The starting design was an 87-residue minibinder directed at a DUF4124 domain-containing protein from Bacteriovoracales. All structures and binding effects described here came from computation, not from experiment.

Target sequence: MIKLLIALTILNFNLMAQTIKEEIYSCTDGNGEVVARVFFNPNVYCQEAQKHPATLVKESRYGATVYEGELTSDENGAIFKFERLIDNLKFIMELKLPFEMGEGQLRSIYDEDVESETNLNCIMKQIHVECSN

Starting design: MKKKLFRLEFLDKDGIPIILDLLPNGKVEVKVGDDEPDEIDLSEFFDLLLILKASGAELTDVKEYDFTDKEKKTVDKFKKIYKSVIK

Predicted complex (target, then binder):
Amino acid sequence: MIKLLIALTILNFNLMAQTIKEEIYSCTDGNGEVVARVFFNPNVYCQEAQKHPATLVKESRYGATVYEGELTSDENGAIFKFERLIDNLKFIMELKLPFEMGEGQLRSIYDEDVESETNLNCIMKQIHVECSN
Amino acid sequence: MKKKLFRLEFLDKDGIPIILDLLPNGKVEVKVGDDEPDEIDLSEFFDLLLILKASGAELTDVKEYDFTDKEKKTVDKFKKIYKSVIK
Repeated sequence: MIKLLIALTILNFNLMAQTIKEEIYSCTDGNGEVVARVFFNPNVYCQEAQKHPATLVKESRYGATVYEGELTSDENGAIFKFERLIDNLKFIMELKLPFEMGEGQLRSIYDEDVESETNLNCIMKQIHVECSN
Repeated sequence: MKKKLFRLEFLDKDGIPIILDLLPNGKVEVKVGDDEPDEIDLSEFFDLLLILKASGAELTDVKEYDFTDKEKKTVDKFKKIYKSVIK
């Protein structure tokens, strides 16, 4: 029954995506087109975890792709990393993000070779975080 | 006229052919229906494969052409990427 199938599909996605993630970063290419968005739970700013779940949405003329990865930080900003091992091929997608606004860098690494490296203009969106203390 | 190393052909949900050809320079030539071909890198190729899978496109043909020893690494990487997304 179509209604039951839709309800089961929606429930499963909601259960899998119940991590509350907001769009925190947005990056544009040299033409001003949004080509990357990074989503994560802003409550990570209330917690001192070193790695946080995050989602990268890459946009292209063919559509959008979704990468589930991890966000960390260093002295220069935030780093999104997606990693997948397929047979003997290690695929890494890494997006370096400035703390507020500036140059980001999207890299794709296949089997230790950098196959793509693109400089982007990235901004951190304003977020509202209420820590329980 | 360009030499091709490997071809994947898909049909999207509307029956439009989408042809992906691996070139000797490691780029992928993409032809959607009768549109002008476009060239993409392997990162964009991986993205496109994910989009094709998510949209319900069906893989309808796979062709491996002759390639040199110099080209083997390129072909092997392409094959690993496509097999990682498309079964």

The binder rested two helices on the target's strands and adjoining loops. Its first helix met the target's Lys58, the stretch from Tyr62 to Thr65, Tyr67 and Phe91, while its second reached the target's Ile86, Leu89, Tyr110, Asp113 and Glu115. Binder strands bordered the target's Arg61 and Tyr62. Each mutant was built on, and compared with, the best design so far, called the parent.

Consider p.Lys73Glu, in the second helix, where the lysine formed a salt bridge with the target's Asp113. Relative to the parent, predicted affinity was neither raised nor lowered. The glutamate put like charges close together, yet was tolerated, suggesting that the bridge contributed little. The parent was kept.

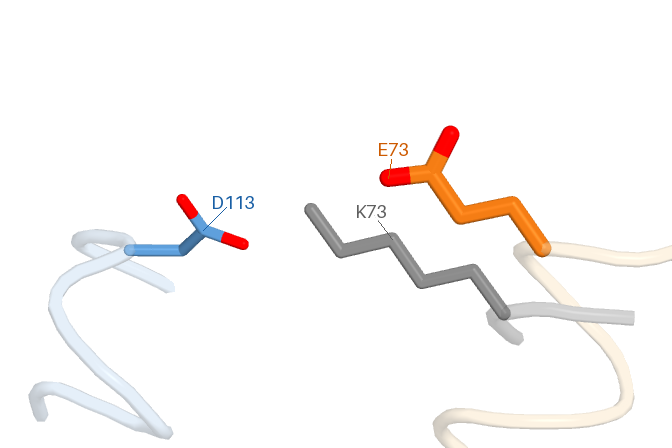
The p.Lys73Glu replacement beside the target's Asp113, with the old side chain gray, the new one orange and target residues blue. Only one of the repeated predictions is pictured each time, with dashes for its possible hydrogen bonds; the text goes by what most predictions agree on, which may be fewer bonds.

The next mutant combined p.Val32Ile, at a strand residue that grazed the target's Tyr62, with p.Ser84Ala, at a second-helix serine that lay against the target's Ile86 and made a backbone hydrogen bond with its Arg84. The pair left the design a stronger binder in the prediction, and it became the parent. The longer Ile32 packed against Tyr62, while Ala84 only brushed the target's Ile86, Asp87 and Leu89, and the binder's Phe46 gained contact with Ile86. Better nonpolar packing was a plausible cause, though neither replacement was tested alone.

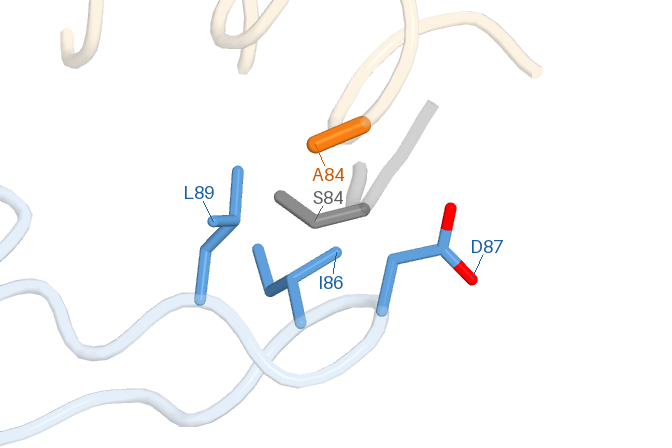
The p.Ser84Ala replacement with the target's Ile86, Asp87 and Leu89.

The replacement p.Lys2Glu reversed the charge of a loop residue with no lasting target contact. Computed binding stayed level. The glutamate also made no contact, which probably explained the indifference, and it was not retained.

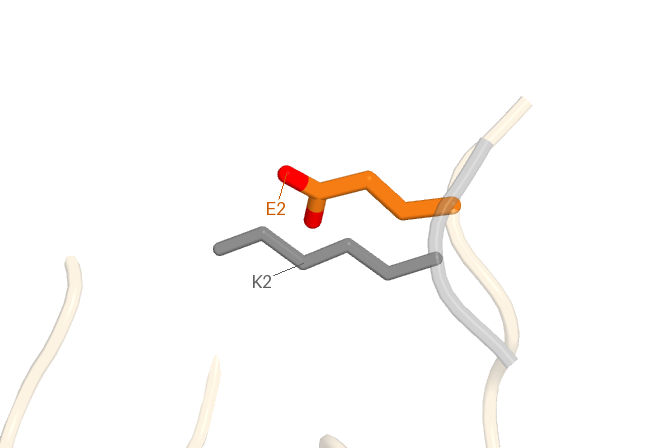
The p.Lys2Glu replacement, with no target residue near enough to draw.

In the first helix, p.Ile51Glu changed a side chain that nestled against the target's Tyr62, Gly63, Ala64 and Thr65. The mutant's modelled grip loosened, and it was dropped. Glu51 only skimmed Tyr62 and Ala64, and the neighboring binder residue Leu50 lost the target's Thr65. This patch apparently needed a hydrophobic side chain to cover it.

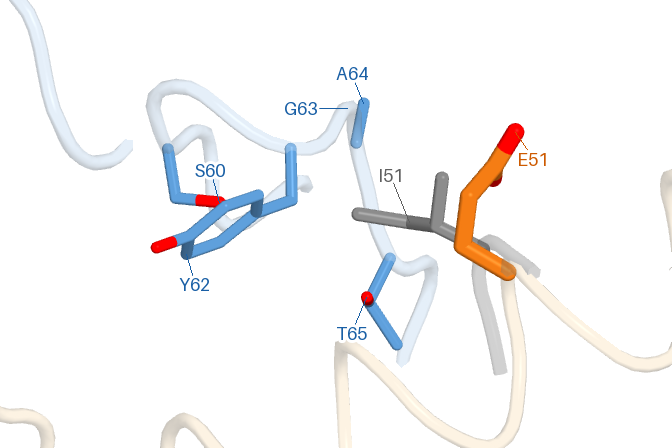
The p.Ile51Glu replacement with the target's Ser60 and Tyr62 to Thr65.

Next came p.Ile32Leu, at the contact with the target's Tyr62, and p.Phe46Leu, at a first-helix ring touching the target's Tyr67, Arg84, Ile86, Phe91 and Tyr110. The predicted outcome was no real change in binding, so the parent stood. Leu32 still packed against Tyr62, but Leu46 held only Phe91. The contacts did not explain why that loss cost so little.

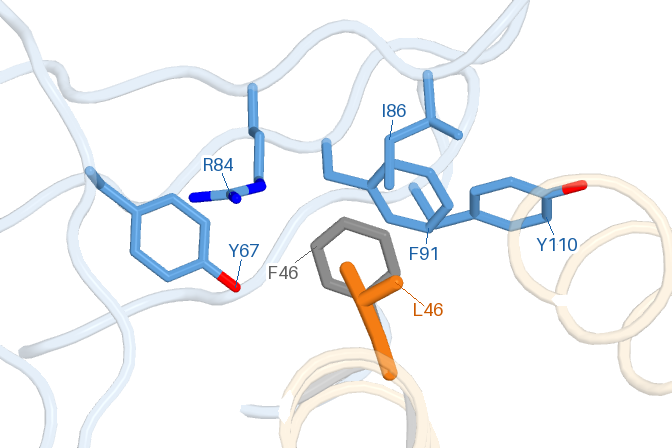
The p.Phe46Leu replacement among the target's Tyr67, Arg84, Ile86, Phe91 and Tyr110.

Consider p.Glu29Leu, at a strand position out of contact, together with p.Lys80Glu, at a second-helix lysine that in this parent was paired with the target's Asp111. Predicted affinity was raised, and both were carried forward. Leu29 touched no target residue, while Glu80 hydrogen-bonded to the target's Tyr110. The binder's Lys73 and Lys87 also made salt bridges with the target's Asp113 and Asp87, respectively. The new hydrogen bond may have helped, but an indirect effect of Leu29 could not be excluded.

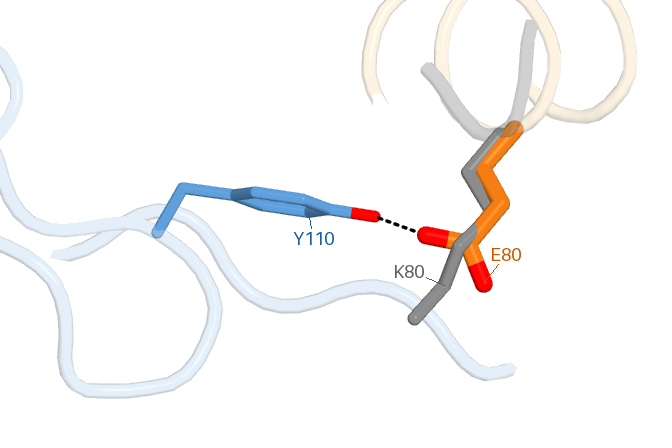
The p.Lys80Glu replacement beside the target's Tyr110, with the old binder laid onto the new pose.

The replacement p.Glu44Gly removed a first-helix side chain that only grazed the target's Lys58. It left the design a weaker binder by computation and was discarded. Gly44 made no contact, the binder shifted, and its Phe46 and Asp47 lost some of their target partners. Glycine favors helices poorly, so it may have unsettled the helix that presented those residues.

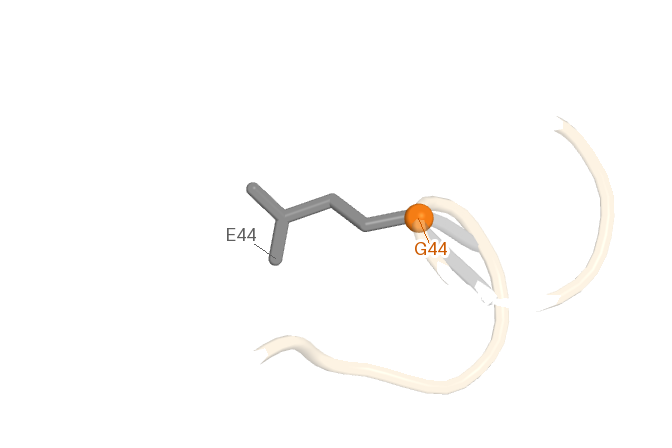
The p.Glu44Gly replacement, with the old binder laid onto the new pose and no target residue near enough to draw.

Farther along that helix, p.Ser55Lys lengthened a residue that had no stable contact with the target. Predicted binding rose, and this mutant became the parent. Lys55 hydrogen-bonded to the backbone of the target's Tyr62, while the binder's Phe46 and Ile81 both picked up the target's Leu89. Lysine's reach probably let it fasten a loop that serine could not.

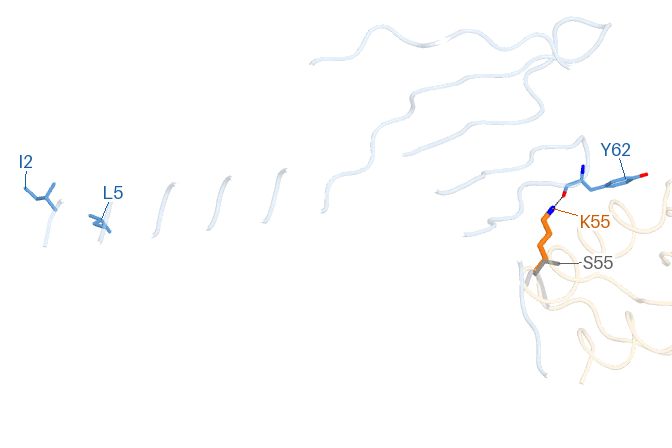
The p.Ser55Lys replacement with the target's Tyr62, Ile2 and Leu5.

Another mutant joined p.Ile51Gly, at the side chain covering the target's Tyr62 to Thr65, with p.Lys87Arg, at the terminal lysine paired with the target's Asp87. Its computed grip loosened, and the parent was kept. Gly51 made only glancing contact with Tyr62, and Arg87 failed to keep the salt bridge. Either could have contributed, but the result agreed with the earlier sign that position 51 needed hydrophobic bulk.

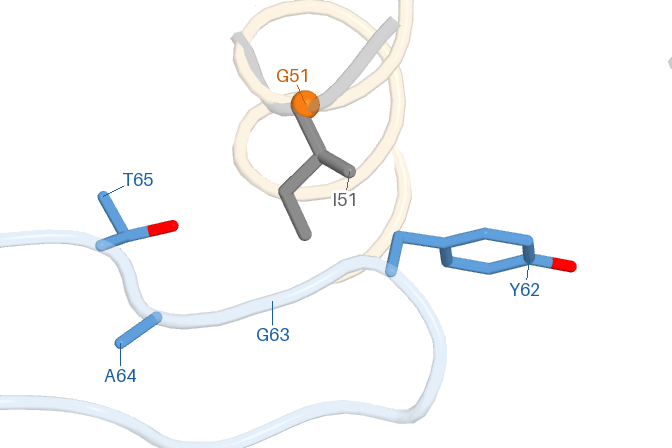
The p.Ile51Gly replacement with the target's Tyr62 to Thr65.

The replacements p.Leu11Ile, in a strand, and p.Asp35Glu, in a loop, both altered residues without a persistent target contact. The modelled outcome was essentially unchanged binding, and neither was kept. Ile11 remained out of contact. Glu35 formed a salt bridge with the target's Arg61, but the binder's Asp38 lost its own, so one acid seemingly just displaced another.

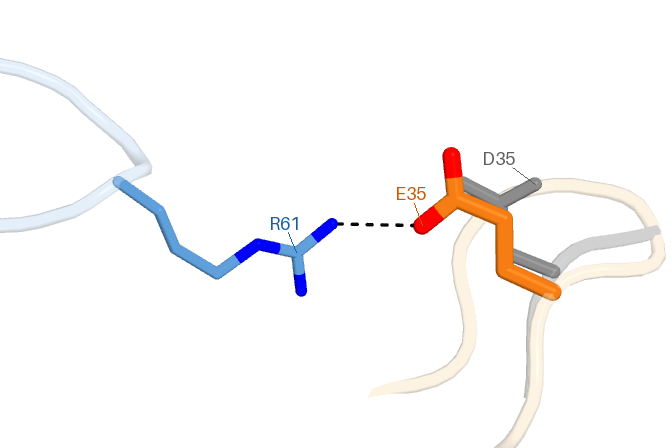
The p.Asp35Glu replacement beside the target's Arg61.

Consider p.Val28Thr, in a strand, with p.Pro37Glu, in a loop, where neither original residue engaged the target. Predicted affinity was about that of the parent, which stayed in place. The more polar newcomers found no partners either, presumably leaving the interface undisturbed.

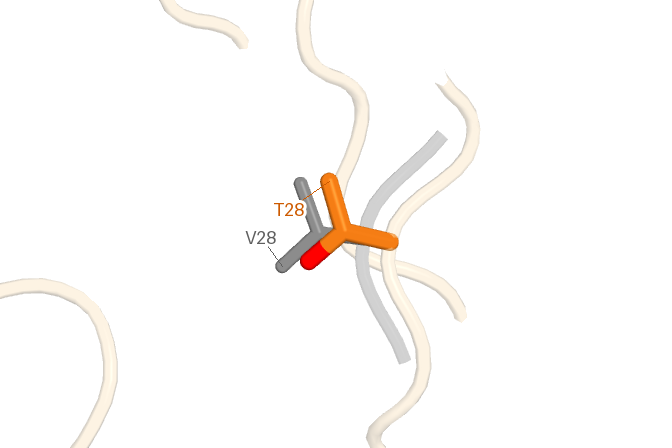
The p.Val28Thr replacement, with no target residue near enough to draw.

The next pair was p.Asp41Leu, at a loop residue brushing the target's Glu115 and Ser116, and p.Glu80Met, at the hydrogen bond to the target's Tyr110. It left the design a much weaker binder in the model and was rejected. Leu41 merely grazed Ser116, Met80 traded the hydrogen bond for packing on the target's Leu89, and the binder's Phe46 lost the target's Arg84 and Leu89. Added hydrophobicity seemed a poor substitute for these acids, though their separate roles were unresolved.

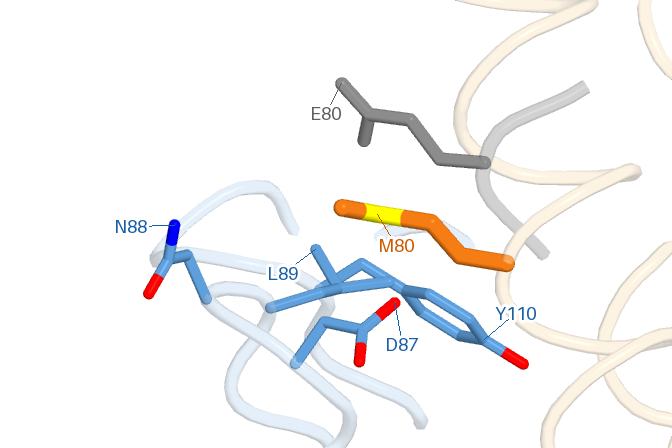
The p.Glu80Met replacement with the target's Asp87, Asn88, Leu89 and Tyr110.

The replacement p.Phe46Tyr added a hydroxyl to the ring lying among the target's Tyr67, Arg84, Ile86, Leu89 and Phe91, while p.Lys87Asn removed the charge paired with the target's Asp87. Computed binding dropped sharply, and the parent remained. Tyr46 kept Tyr67 and Phe91 and hydrogen-bonded to Arg84, but lost Ile86 and Leu89, and Asn87 made no contact. Since leucine had been tolerated at position 46, polarity there may have mattered more than lost packing, although the broken salt bridge could also have been responsible.

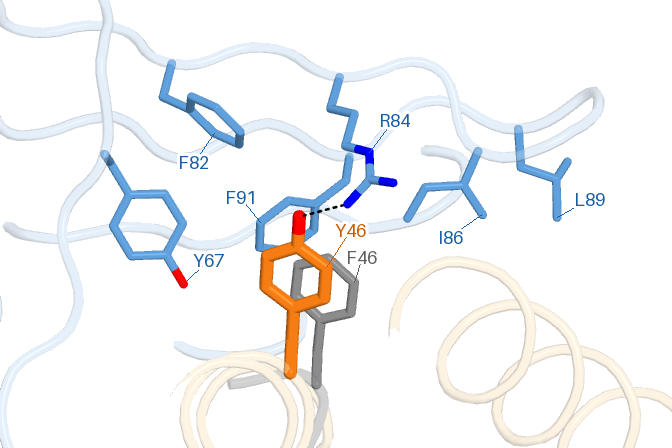
The p.Phe46Tyr replacement among the target's Tyr67, Phe82, Arg84, Ile86, Leu89 and Phe91.

One mutant altered both helices, with p.Leu50Gln at a contact with the target's Thr65 and Arg84, and p.Ile81Tyr at a contact with its Leu89, Phe91 and Tyr110. The predicted grip loosened, and both were set aside. Gln50 kept Thr65 and hydrogen-bonded to the target's Tyr67, while Tyr81 lay against the target's Ile86 and Phe91 and hydrogen-bonded to its Glu115. The new bonds apparently did not repay the disturbed packing, and the binder's Glu80 ended up near the like-charged Asp87 of the target.

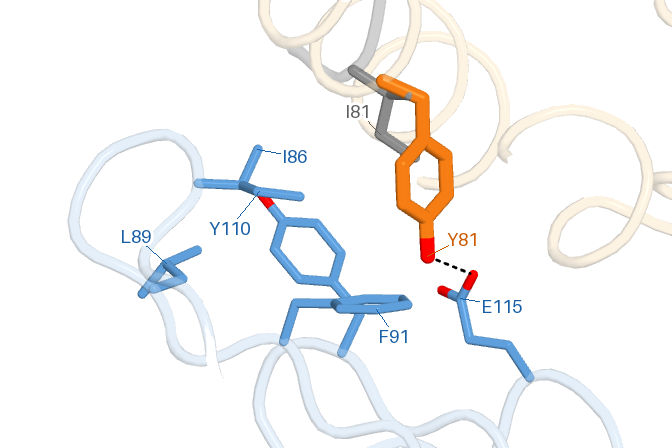
The p.Ile81Tyr replacement with the target's Ile86, Leu89, Phe91, Tyr110 and Glu115.

The replacement p.Glu36Phe, at a loop residue skimming the target's Arg61, came with p.Lys77Phe, at a second-helix lysine that rested on the target's Tyr110 and formed salt bridges with its Asp113 and Glu115. The computed outcome was a large loss of binding, so the parent stood. The binder adopted a different pose, with Phe36 among the target's Tyr67, Phe82, Arg84, Ile86 and Phe91, and Phe77 out of contact. Removing a charged anchor while exposing a competing aromatic ring may have encouraged this rearrangement.

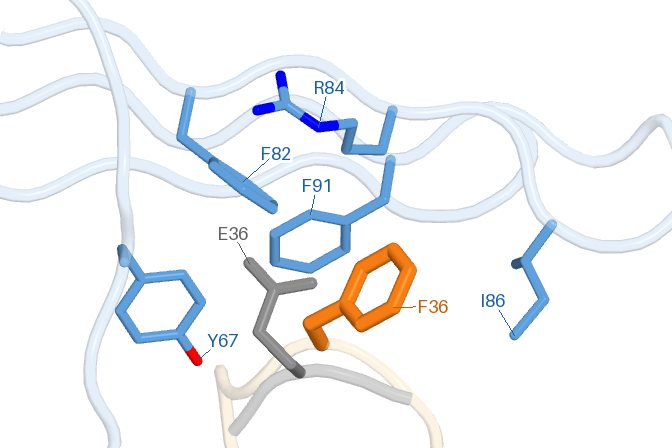
The p.Glu36Phe replacement with the target's Tyr67, Phe82, Arg84, Ile86 and Phe91, the old binder laid onto the new pose.

Consider p.Leu42Gln and p.Leu48Ala, both in the first helix, where Leu42 touched the target's Phe91 and Glu115, and Leu48 its Tyr62. Predicted affinity was greatly lowered, and the mutant was abandoned. Gln42 only brushed Glu115, and Ala48 lost contact altogether. Stripping nonpolar cover from two separate aromatic patches was the likely cause, though the shares were unknown.

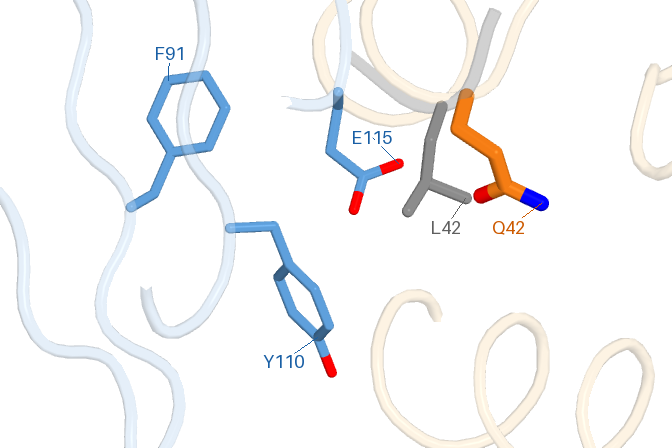
The p.Leu42Gln replacement with the target's Phe91, Tyr110 and Glu115.

The replacement p.Leu11Ile was also tried alone, at its strand position out of contact with the target. It left the design an equally good binder in the prediction and was not adopted. Ile11 again touched no target residue, suggesting that its earlier partner, p.Asp35Glu, had been roughly neutral too.

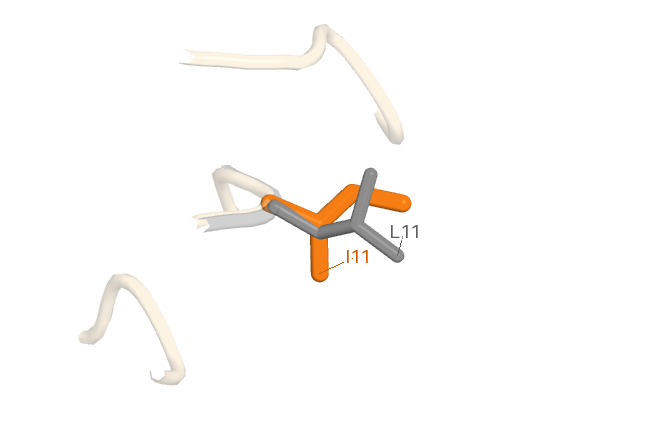
The p.Leu11Ile replacement, with no target residue near enough to draw.

The best design carried p.Glu29Leu, p.Val32Ile, p.Ser55Lys, p.Lys80Glu and p.Ser84Ala. It was predicted to bind far better than the starting design, with a confidently modelled interface.

Final design: MKKKLFRLEFLDKDGIPIILDLLPNGKVLVKIGDDEPDEIDLSEFFDLLLILKAKGAELTDVKEYDFTDKEKKTVDKFKEIYKAVIK

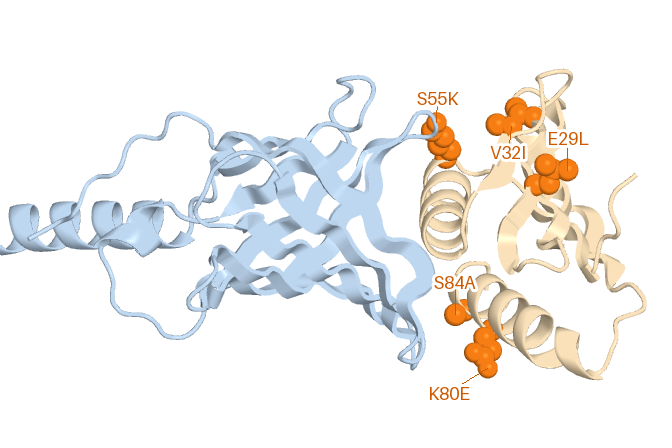
The whole final complex, with the target pale blue, the binder pale orange and side chains that differ from the start as orange spheres.

For this target, the predictions favored nonpolar cover of two patches. Binder residues Val30, Ile32, Leu48 and especially Ile51 covered the region around the target's Tyr62, while Leu42, Phe46 and Ile81 gathered around its Phe91, with Leu50 between the patches and a small Ala84 beside the target's Leu89. Leucine was tolerated at binder positions 32 and 46.

Around this packing, the favored design placed the binder's acidic Asp38 and Asp47 against the target's Arg61 and Lys58, and its basic Lys77 and Lys87 against the target's Asp113, Glu115 and Asp87. Binder Lys55 reached the backbone of the target's Tyr62, and binder Glu80 hydrogen-bonded to its Tyr110, although several of these roles were seen only in paired replacements. The predictions argued against shrinking the hydrophobic anchors or making them polar, putting glycine in the first helix, and exchanging charged interface residues for bulky nonpolar ones.